The target is GDP-mannose pyrophosphatase from Gammaproteobacteria.

Target sequence: MEIVRHPGGAGILAIDERDYVCLLRQYRYSVKDWIWEIPAGLIDRNEEPLNTAKRELREEAGLVAKEWKSLGFILPTPGFCNEKIFLYEARAIRFVGSNPEAEEQIEIHWLTLSEALDMAINNQIVDAKTIAILMRTNQVMT

Starting antibody Fv, numbered sequentially along each chain: VH: EVQLQESGPSLVKPSQTLSLTCSVTGDSISIDLWSWIRKFPGNKLEYMGYIDLGGKTGYHPSLKSRISITRDTSKNQYYLQLNSVTTEDTATYYCASDFLDVWGAGTTVTVSS VL: DIVLTQSPATLSVTPGDSVSLSCRASQSVHLRLHWYQQKSHESPRLLIKYAKELASGIPSRFSGSGSGTDFTLSINSVETEDFGMYFCQQGDEPILTFGGGTKLEIK

Folding the sequences together gives this model.
């Protein structure tokens, strides 16, 4: 059996002072559709996952955050790929303005956690890391 | 503990460039956003700008033509340059962390002939 | 540009008095309004974040209220170490701005 090797990733659920969560609406050529996702990206060589999370939050959502909490990791496709996606909750948000690549199509949206969870339940959010982080954040917030 | 300390000249002549250094200890500057603020005589504070974790900058619109914020991650320092200064740039200059919860001690710069 | 207007410019009080300082924003900053204290020869010190949350290490005699455009910093029973400058600061835009300050001085 061939195993795909992957550097891994980090994903972030940013939560503002109103308890709204940040989701991106992003066009993905692989599925030819707009997908709801948390900010996320690949871990660079020798980069700690938390630092990846900070960098990707800044790059994709134009946000920095003071308070960070690990929500563990997920294995998206363990049957053939060793990818780990580390998940972080981020609070105490400062907006610094996004500067997306000229060809990227990314919309930044703020929703209540309840709205985001409903979207995951009703198949409007289909991205695995996004569903997982919403579930884990909801369990902690009880 | 994150600590910041400003350094640079206390006197600069009009039309010259003001250059200041912020030395940061207790954290790596490459993973956070860092700011410059100044306080004028008369107790008015002005946010001058920032440099973020990717090295991108944002500047106060009134300073945009004259200001440059840079960093050297190997020295854990970031820098302020303000070109073409006038006496109205006389102020105490502070470096500060991303949420302005940690400030340097400040350095007073006088612009005078 | 978001303009923050603080009033009064100067407030003269006796230790033990309770006081309120006003900050008005030219447009809504939601809850992204923070308060700082600066004493003579010191750097600014964060007191209140997000309009109402007490910063770490700040005495409970300090409190904040408001949202949108109108914000208040309250000091219950002013102590001698509380005299100095107080600034509000908005965090709703990437380039931050400060209010003009209120000087709290001994009567």
């Amino acid at each position: 059996m061939e195993i795909v090797r992957h550097p891994g990733g980090a994903g972030i659920l940013a939560i503002d002072e109103r308890d709204y969560v940040c989701l991106l609406r992003q066009y993905r050529y692989s599925v030819k559709d707009w997908i709801w996702e948390i900010p996320a990206g690949l871990i660079d060589r020798n980069e700690e996952p938390l630092n990846t999370a900070k960098r990707e939050l800044r790059e994709e959502a134009g946000l920095v955050a003071k308070e960070w909490k690990s929500l563990g990791f997920i294995l998206p496709t363990p049957g053939f790929c060793n990818e780990k996606i580390f998940l972080y909750e981020a609070r105490a948000i400062r907006f610094v303005g996004s500067n997306p690549e000229a060809e990227e199509q990314i919309e930044i949206h703020w929703l209540t956690l309840s709205e985001a969870l409903d979207m995951a339940i009703n198949n409007q959010i289909v991205d695995a890391k996004t569903i997982a982080i919403l579930m884990r954040t909801n369990q902690v917030m009880t | 503990e994150v600590q910041l300390q400003e350094s640079g000249p206390s006197l600069v002549k009009p039309s010259q460039t003001l250059s200041l250094t912020c030395s940061v200890t207790g954290d790596s500057i490459s993973i956070d956003l860092w700011s410059w603020i100044r306080k004028f005589p008369g107790n008015k504070l002005e946010y001058m700008g920032y440099i973020d974790l990717g090295g991108k900058t944002g500047y106060h619109p009134s300073l945009k033509s004259r200001i440059s914020i840079t960093r050297d991650t190997s020295k854990n320092q970031y820098y302020l340059q303000l070109n073409s200064v006038t006496t109205e740039d006389t102020a105490t200059y502070y470096c500060a962390s991303d949420f302005l919860d940690v400030w340097g001690a400040g350095t007073t710069v006088t612009v005078s002939s | 540009d978001i303009v923050l207007t603080q009033s009064p410019a100067t407030l003269s009080v006796t230790p033990g008095d309770s006081v309120s300082l006003s900050c008005r924003a030219s447009q809504s900053v939601h809850l992204r309004l923070h308060w700082y204290q600066q004493k003579s020869h010191e750097s600014p010190r964060l007191l209140i974040k997000y309009a109402k949350e007490l910063a770490s290490g700040i005495p409970s005699r300090f409190s904040g209220s408001g949202s949108g455009t109108d914000f208040t910093l309250s000091i219950n029973s002013v102590e001698t170490e509380d005299f100095g400058m107080y600034f509000c600061q908005q965090g709703d835009e990437p380039i931050l701005t400060f209010g003009g300050g209120t000087k709290l001085e001994i009567k």

All structures and effects on binding described here come from computational prediction, not from laboratory measurement.

## Design 1

The first mutations are light L31V/Y50F/P94L. Light L31 and Y50 lie against target E17, and the tyrosine also touches target A92 and hydrogen-bonds to the I93 backbone. Light P94 rests on target F95 and V96, its backbone hydrogen-bonded to target R94.

The design comes out far behind in the prediction and is dropped. It has no reliable modelled pose, so neither contacts nor individual mutations can be assessed.

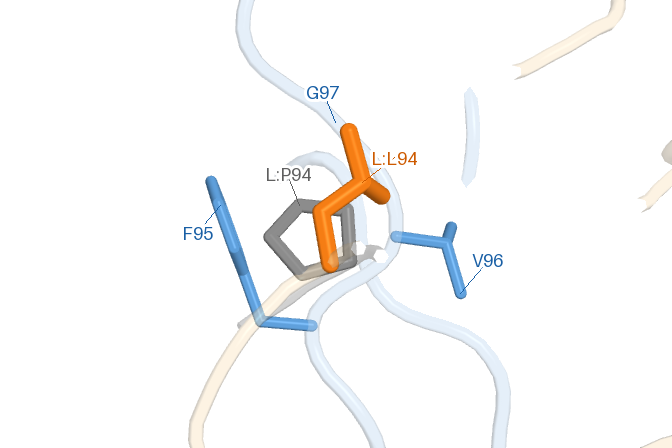
Light P94L beside target F95, V96 and G97, with the old side chain gray, the new one orange and target residues blue. These views use one predicted model apiece and draw its polar contacts as dashes; the discussion ignores those that don't recur across predictions.

## Design 2

Light D92Y replaces a CDR-L3 aspartate that has no lasting contact with the target.

Predicted affinity increases, and the mutation enters the parent sequence. The tyrosine only grazes target F95, while light R32 loses both its salt bridge to target D16 and its proximity to the like-charged target R18. Altered local electrostatics may matter more than the ring's packing.

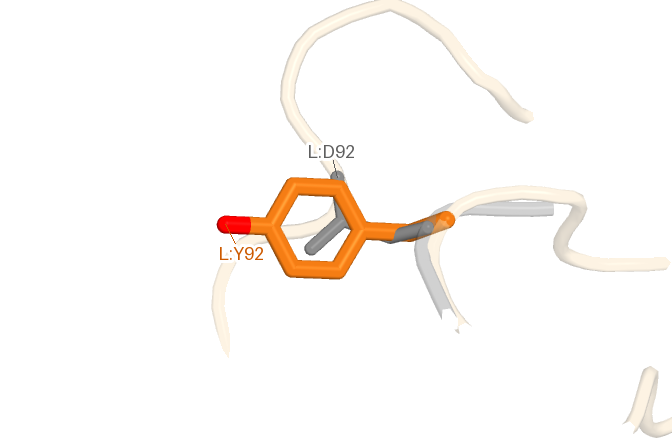
Light D92Y, with no target residue near enough to be drawn.

## Design 3

Heavy F99N is combined with light Y50F/E93Q. Heavy F99 covers target V64, A65, K66, A92 and R94. Light Y50 touches target E17 and A92 and hydrogen-bonds to the A92 and I93 backbone, while light E93 brushes target F95.

This design is predicted to bind more weakly and is not kept. Heavy N99 retains only target K66, light F50 keeps its packing but lacks the hydrogen-bonding hydroxyl, and light Q93 remains marginal. The salt bridge from heavy D32 to target K54 also disappears. Any of these losses could contribute.

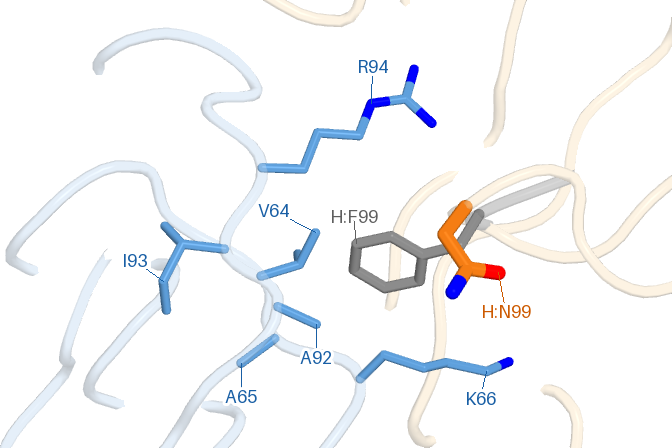
Heavy F99N among target V64, A65, K66, A92, I93 and R94.

## Design 4

The mutations are heavy I31S/L53M and light H30G. Heavy I31 sits against target N51, heavy L53 lies on target K54 and R58, and light H30 skims target E17 and R18.

The predicted effect is positive, and all three are carried forward. Heavy M53 keeps the leucine's partners, heavy S31 only brushes target N51 and K54, and light G30 has no persistent contact. Heavy F99 loses target A92. Flexible methionine may fit the long side chains of this target helix better, but no mutation is isolated.

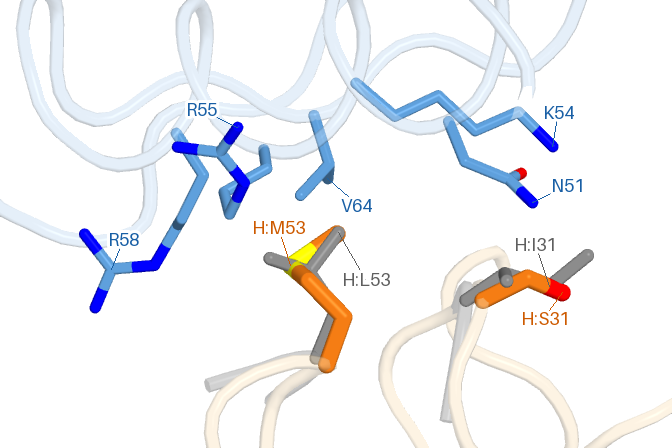
Heavy I31S/L53M near target N51, K54, R55, R58 and V64.

## Design 5

Light R32T replaces the CDR-L1 arginine that lies against target E17 and forms a salt bridge with it.

Predicted affinity decreases sharply, so the arginine stays. Threonine hardly reaches target E17. A short, neutral side chain probably lacks both the length and the charge that this acidic loop residue calls for.

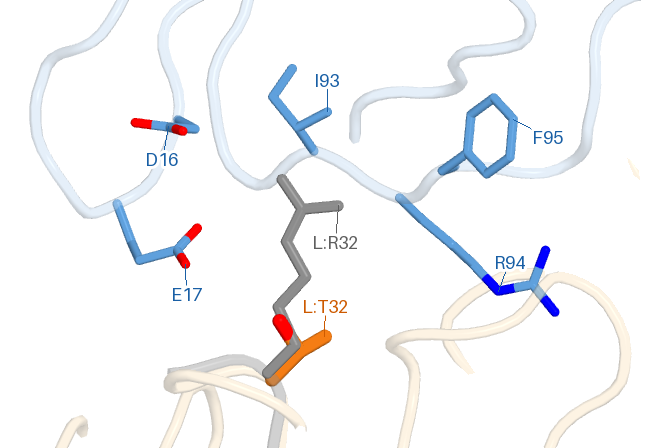
Light R32T with target D16, E17, I93, R94 and F95.

## Design 6

Heavy F99I changes the CDR-H3 ring that now contacts target V64, A65, K66 and R94.

The design comes out ahead in the prediction and becomes the parent sequence. Isoleucine itself touches only target K66, but other residues gain: heavy D98 forms a salt bridge with that lysine, heavy D101 packs against it, and heavy L33 reaches target V64. A smaller hydrophobic side chain plausibly lets the surrounding loops settle closer.

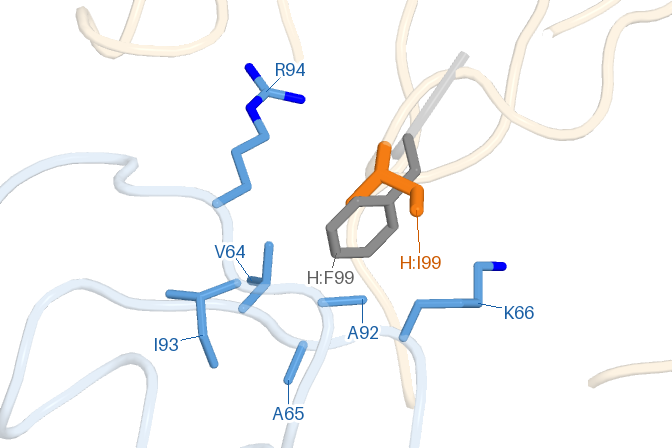
Heavy F99I among target V64, A65, K66, A92, I93 and R94.

## Design 7

Light L96W enlarges a CDR-L3 residue that rests against target R94.

It is predicted to bind much more weakly, and leucine is retained. Tryptophan still contacts target R94, but the interface rearranges. Heavy D32 and M53 lose target K54 and heavy L33 loses target V96, while heavy Y50, heavy M53 and light R32 pick up contacts. The bulky ring may push the antibody into a less favorable position.

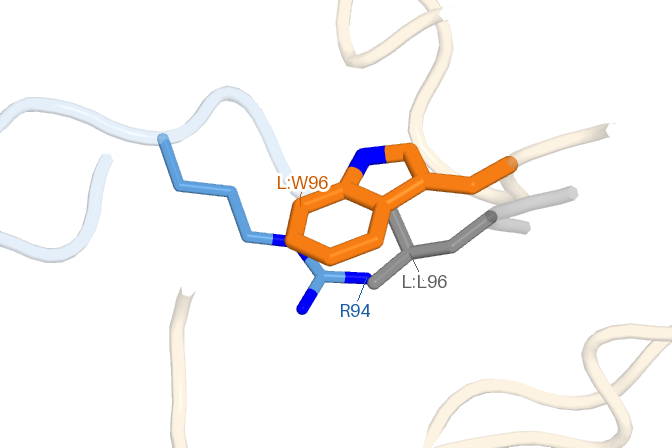
Light L96W next to target R94.

## Design 8

Heavy D101Y accompanies light E93W/P94Y. Heavy D101 packs and pairs its charge with target K66, and light E93 grazes target F95. Light P94 contacts target F95 and V96 and makes a backbone hydrogen bond to target R94.

The predicted effect is strongly negative, and the parent sequence stands. No trustworthy pose emerges. Losing a salt bridge and crowding in aromatic rings are both possible causes.

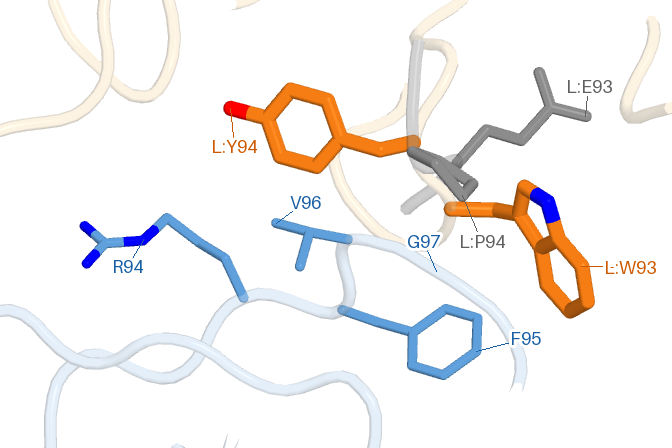
Light E93W/P94Y beside target R94, F95, V96 and G97.

## Design 9

Light L31I swaps the CDR-L1 leucine lying on target E17 for its isomer.

The design falls far behind in the prediction and is set aside. Isoleucine touches target E17 and R18, and heavy M53 and light R32 gain contacts. However, salt bridges vanish between heavy D32 and target K54 and between light K49 and target E67. Branching nearer the backbone may shift the loop enough to disturb distant charge pairs.

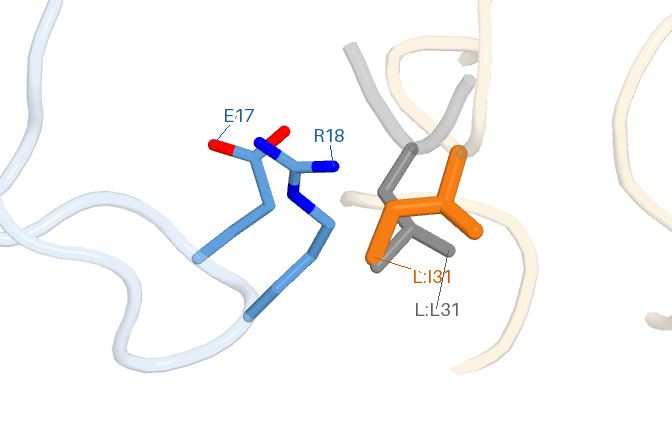
Light L31I beside target E17 and R18.

## Design 10

Heavy D101E lengthens the aspartate that sits against target K66 in a salt bridge.

Predicted affinity drops steeply, so aspartate remains. Glutamate scarcely touches target K66, heavy D98 switches its salt bridge from that lysine to target R94, and heavy D32 and M53 lose target K54. The charge is unchanged, which suggests that the site depends on precise carboxylate placement.

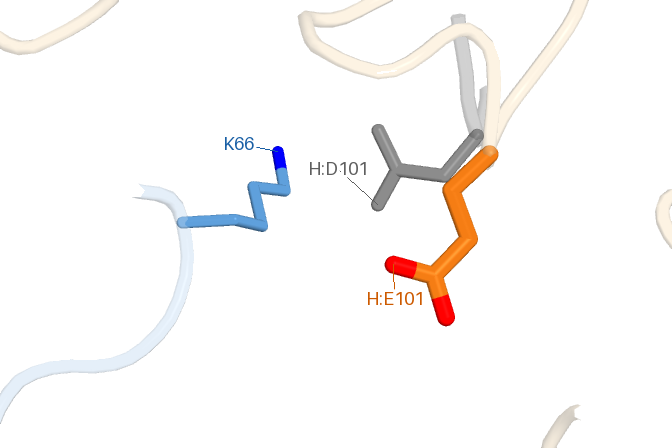
Heavy D101E next to target K66.

## Design 11

Heavy I99S puts a small polar residue in place of the isoleucine contacting target K66.

The variant is predicted to bind more weakly and is discarded. Serine makes only glancing contact, heavy D101 stops packing against target K66, and heavy D32 loses its bridge to target K54. Some hydrophobic bulk seems useful here, probably to support the lysine's aliphatic stem.

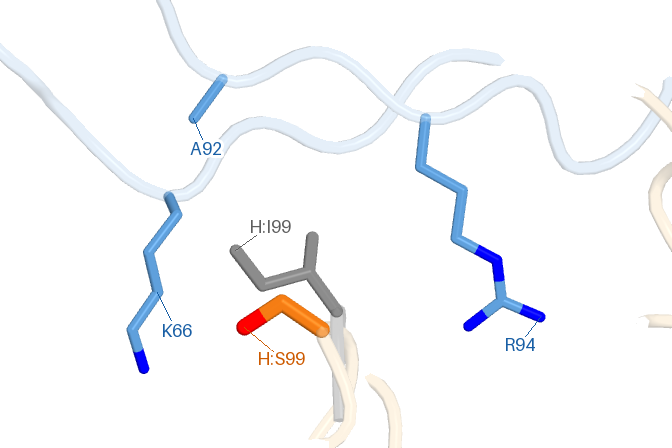
Heavy I99S with target K66, A92 and R94.

## Design 12

Light Y92N replaces the tyrosine that just reaches target F95.

Predicted affinity is essentially unchanged, and the parent sequence keeps tyrosine. Asparagine has no stable target contact. Heavy Y50 trades its hydrogen bond to target V96 for packing, and light R32 no longer packs against target E17. Since both neutral residues perform alike, the gain in design 2 likely comes from removing the aspartate's charge.

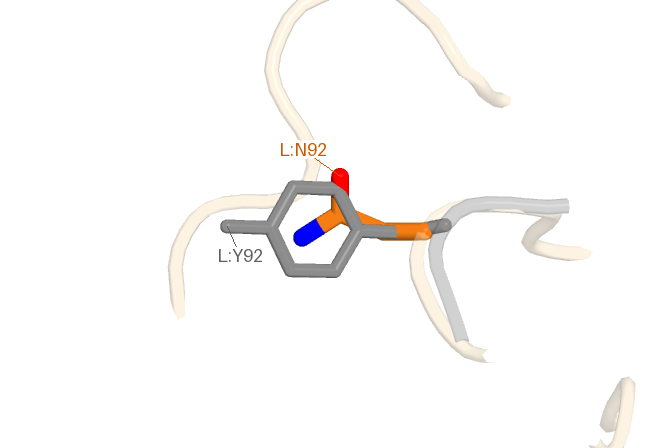
Light Y92N, with no target residue within drawing range.

## Design 13

Heavy D98S/I99P is paired with light R32G. Heavy D98 forms a salt bridge with target K66 and a backbone hydrogen bond with target R94. Heavy I99 leans on target K66, and light R32 bridges to target E17.

The combination ends up far behind in the prediction and is rejected. It cannot be placed reliably on the target. Design 5 suggests that losing the arginine could suffice, though the heavy mutations may add to the cost.

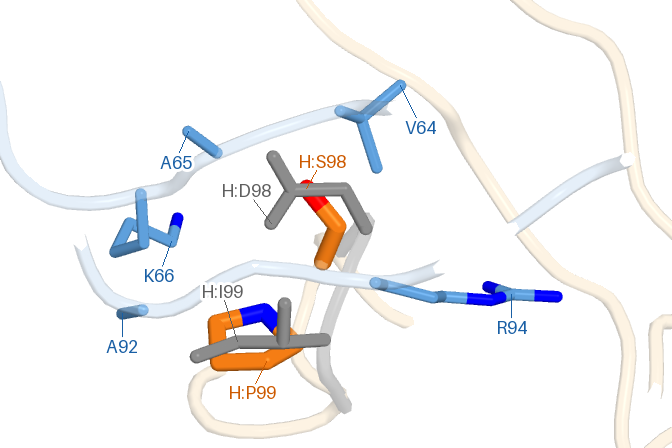
Heavy D98S/I99P laid onto the parent's pose, near target V64, A65, K66, A92 and R94.

## Design 14

Heavy D52E extends the CDR-H2 aspartate that forms a salt bridge with target R58.

Binding is predicted to be much weaker, and the mutation is not adopted. Glutamate touches target R58 without forming the bridge, while heavy L33 loses target V96 and heavy M53 loses target K54. As at heavy position 101, an extra methylene appears to put the charge out of register.

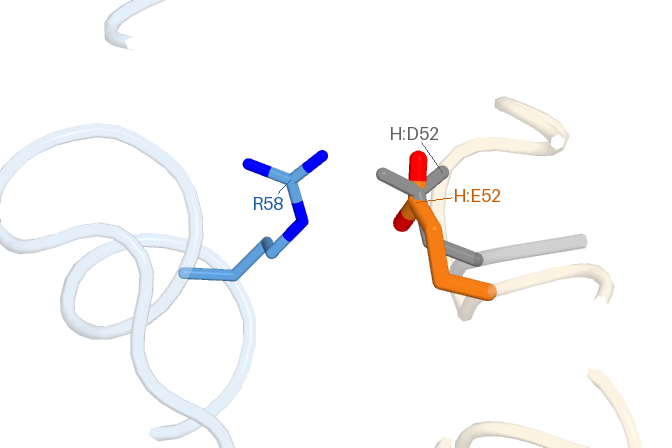
Heavy D52E next to target R58.

## Design 15

The mutations are light R32N/L54S/L96F. Light R32 packs and forms a salt bridge with target E17, light L54 has no regular target partner, and light L96 touches target R94.

The predicted effect is large and negative, leaving the parent sequence as it is. The pose is too uncertain to interpret. Removing the arginine and enlarging light L96 echo designs 5 and 7, but their shares here are unknown.

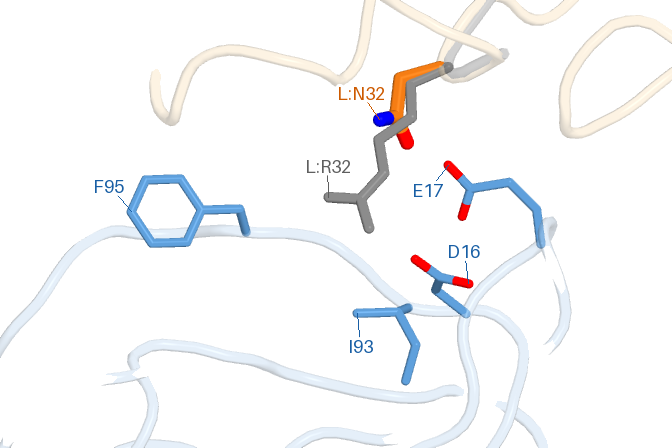
Light R32N laid onto the parent's pose, near target D16, E17, I93 and F95.

## Design 16

Heavy S31I/M53F and light G30H restore two starting residues and introduce a ring. Heavy S31 skims target N51 and K54, heavy M53 lies across target K54, R55 and R58, and light G30 makes no sustained contact.

Predicted affinity decreases greatly, and none is kept. Heavy I31 regains target N51, heavy F53 has the methionine's partners, and light H30 finds no steady partner. These contacts do not explain the loss, which could come from the rigid ring, the reversions or both.

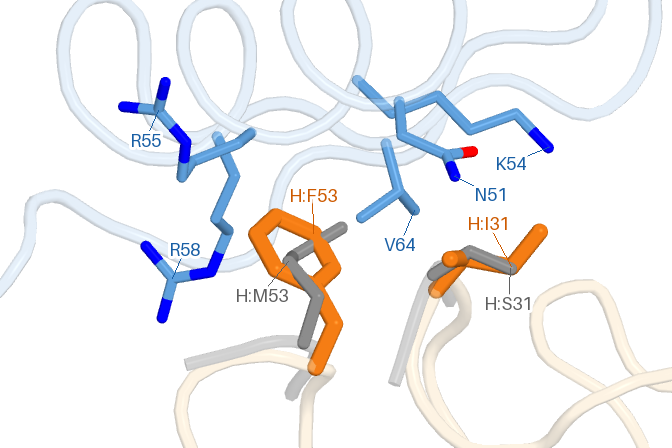
Heavy S31I/M53F near target N51, K54, R55, R58 and V64.

## Design 17

Heavy M53N exchanges the methionine spanning target K54, R55 and R58 for a shorter, polar residue.

The design is predicted to bind far more weakly, so methionine stays. Asparagine hydrogen-bonds to the target K54 backbone but gives up the packing, and heavy D32 loses its bridge to that lysine. Added packing by heavy Y50 and D52 does not compensate. Although charged, this helix probably offers a nonpolar surface along its side-chain stems.

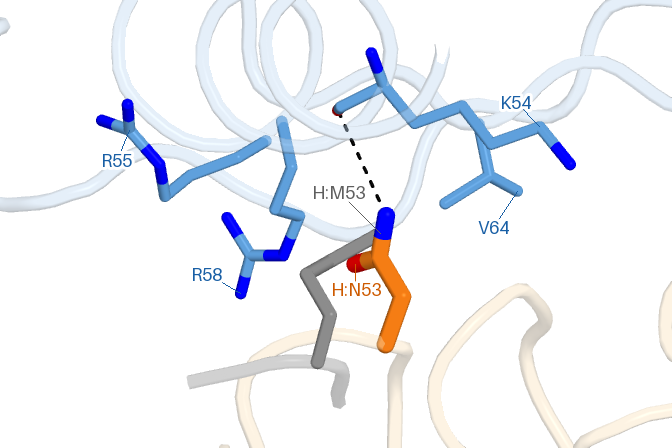
Heavy M53N with target K54, R55, R58 and V64.

## Final sequence and target preferences

The best design is design 6, carrying heavy I31S/L53M/F99I and light H30G/D92Y. It is predicted to bind much more tightly than the starting antibody, with a confidently modelled interface.

Final sequence: VH: EVQLQESGPSLVKPSQTLSLTCSVTGDSISSDLWSWIRKFPGNKLEYMGYIDMGGKTGYHPSLKSRISITRDTSKNQYYLQLNSVTTEDTATYYCASDILDVWGAGTTVTVSS VL: DIVLTQSPATLSVTPGDSVSLSCRASQSVGLRLHWYQQKSHESPRLLIKYAKELASGIPSRFSGSGSGTDFTLSINSVETEDFGMYFCQQGYEPILTFGGGTKLEIK

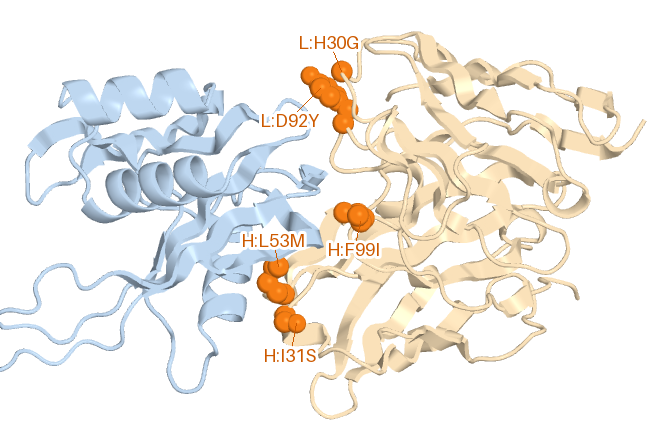
The whole final complex, with the target pale blue, the binder pale orange and side chains that differ from the start as orange spheres.

The predictions favor accurately placed charges: heavy D32 with target K54, heavy D52 with target R58, heavy D98 and D101 with target K66, and light R32 with target E17. Heavy K56 and light K49 add bridges to target E101 and E67, respectively, though neither is varied.

Between these pairs, they favor moderately sized hydrophobic residues: methionine at heavy 53 along the target helix, isoleucine at heavy 99 against target K66, and leucines at light 31 and 96 against target E17 and R94. The target stretch from I93 to V96 takes hydrogen bonds from heavy Y47, heavy Y50, light Y50 and the backbones of heavy D98 and light P94, none of which is tested alone. Light 92 does better with a neutral residue than with aspartate.

The predictions disfavor glutamate at heavy 52 or 101, small polar residues at heavy 53 or 99, isoleucine at light 31, tryptophan at light 96 and removal of light R32. Even a conservative mutation that keeps its local contact can cost a salt bridge elsewhere in the modelled interface.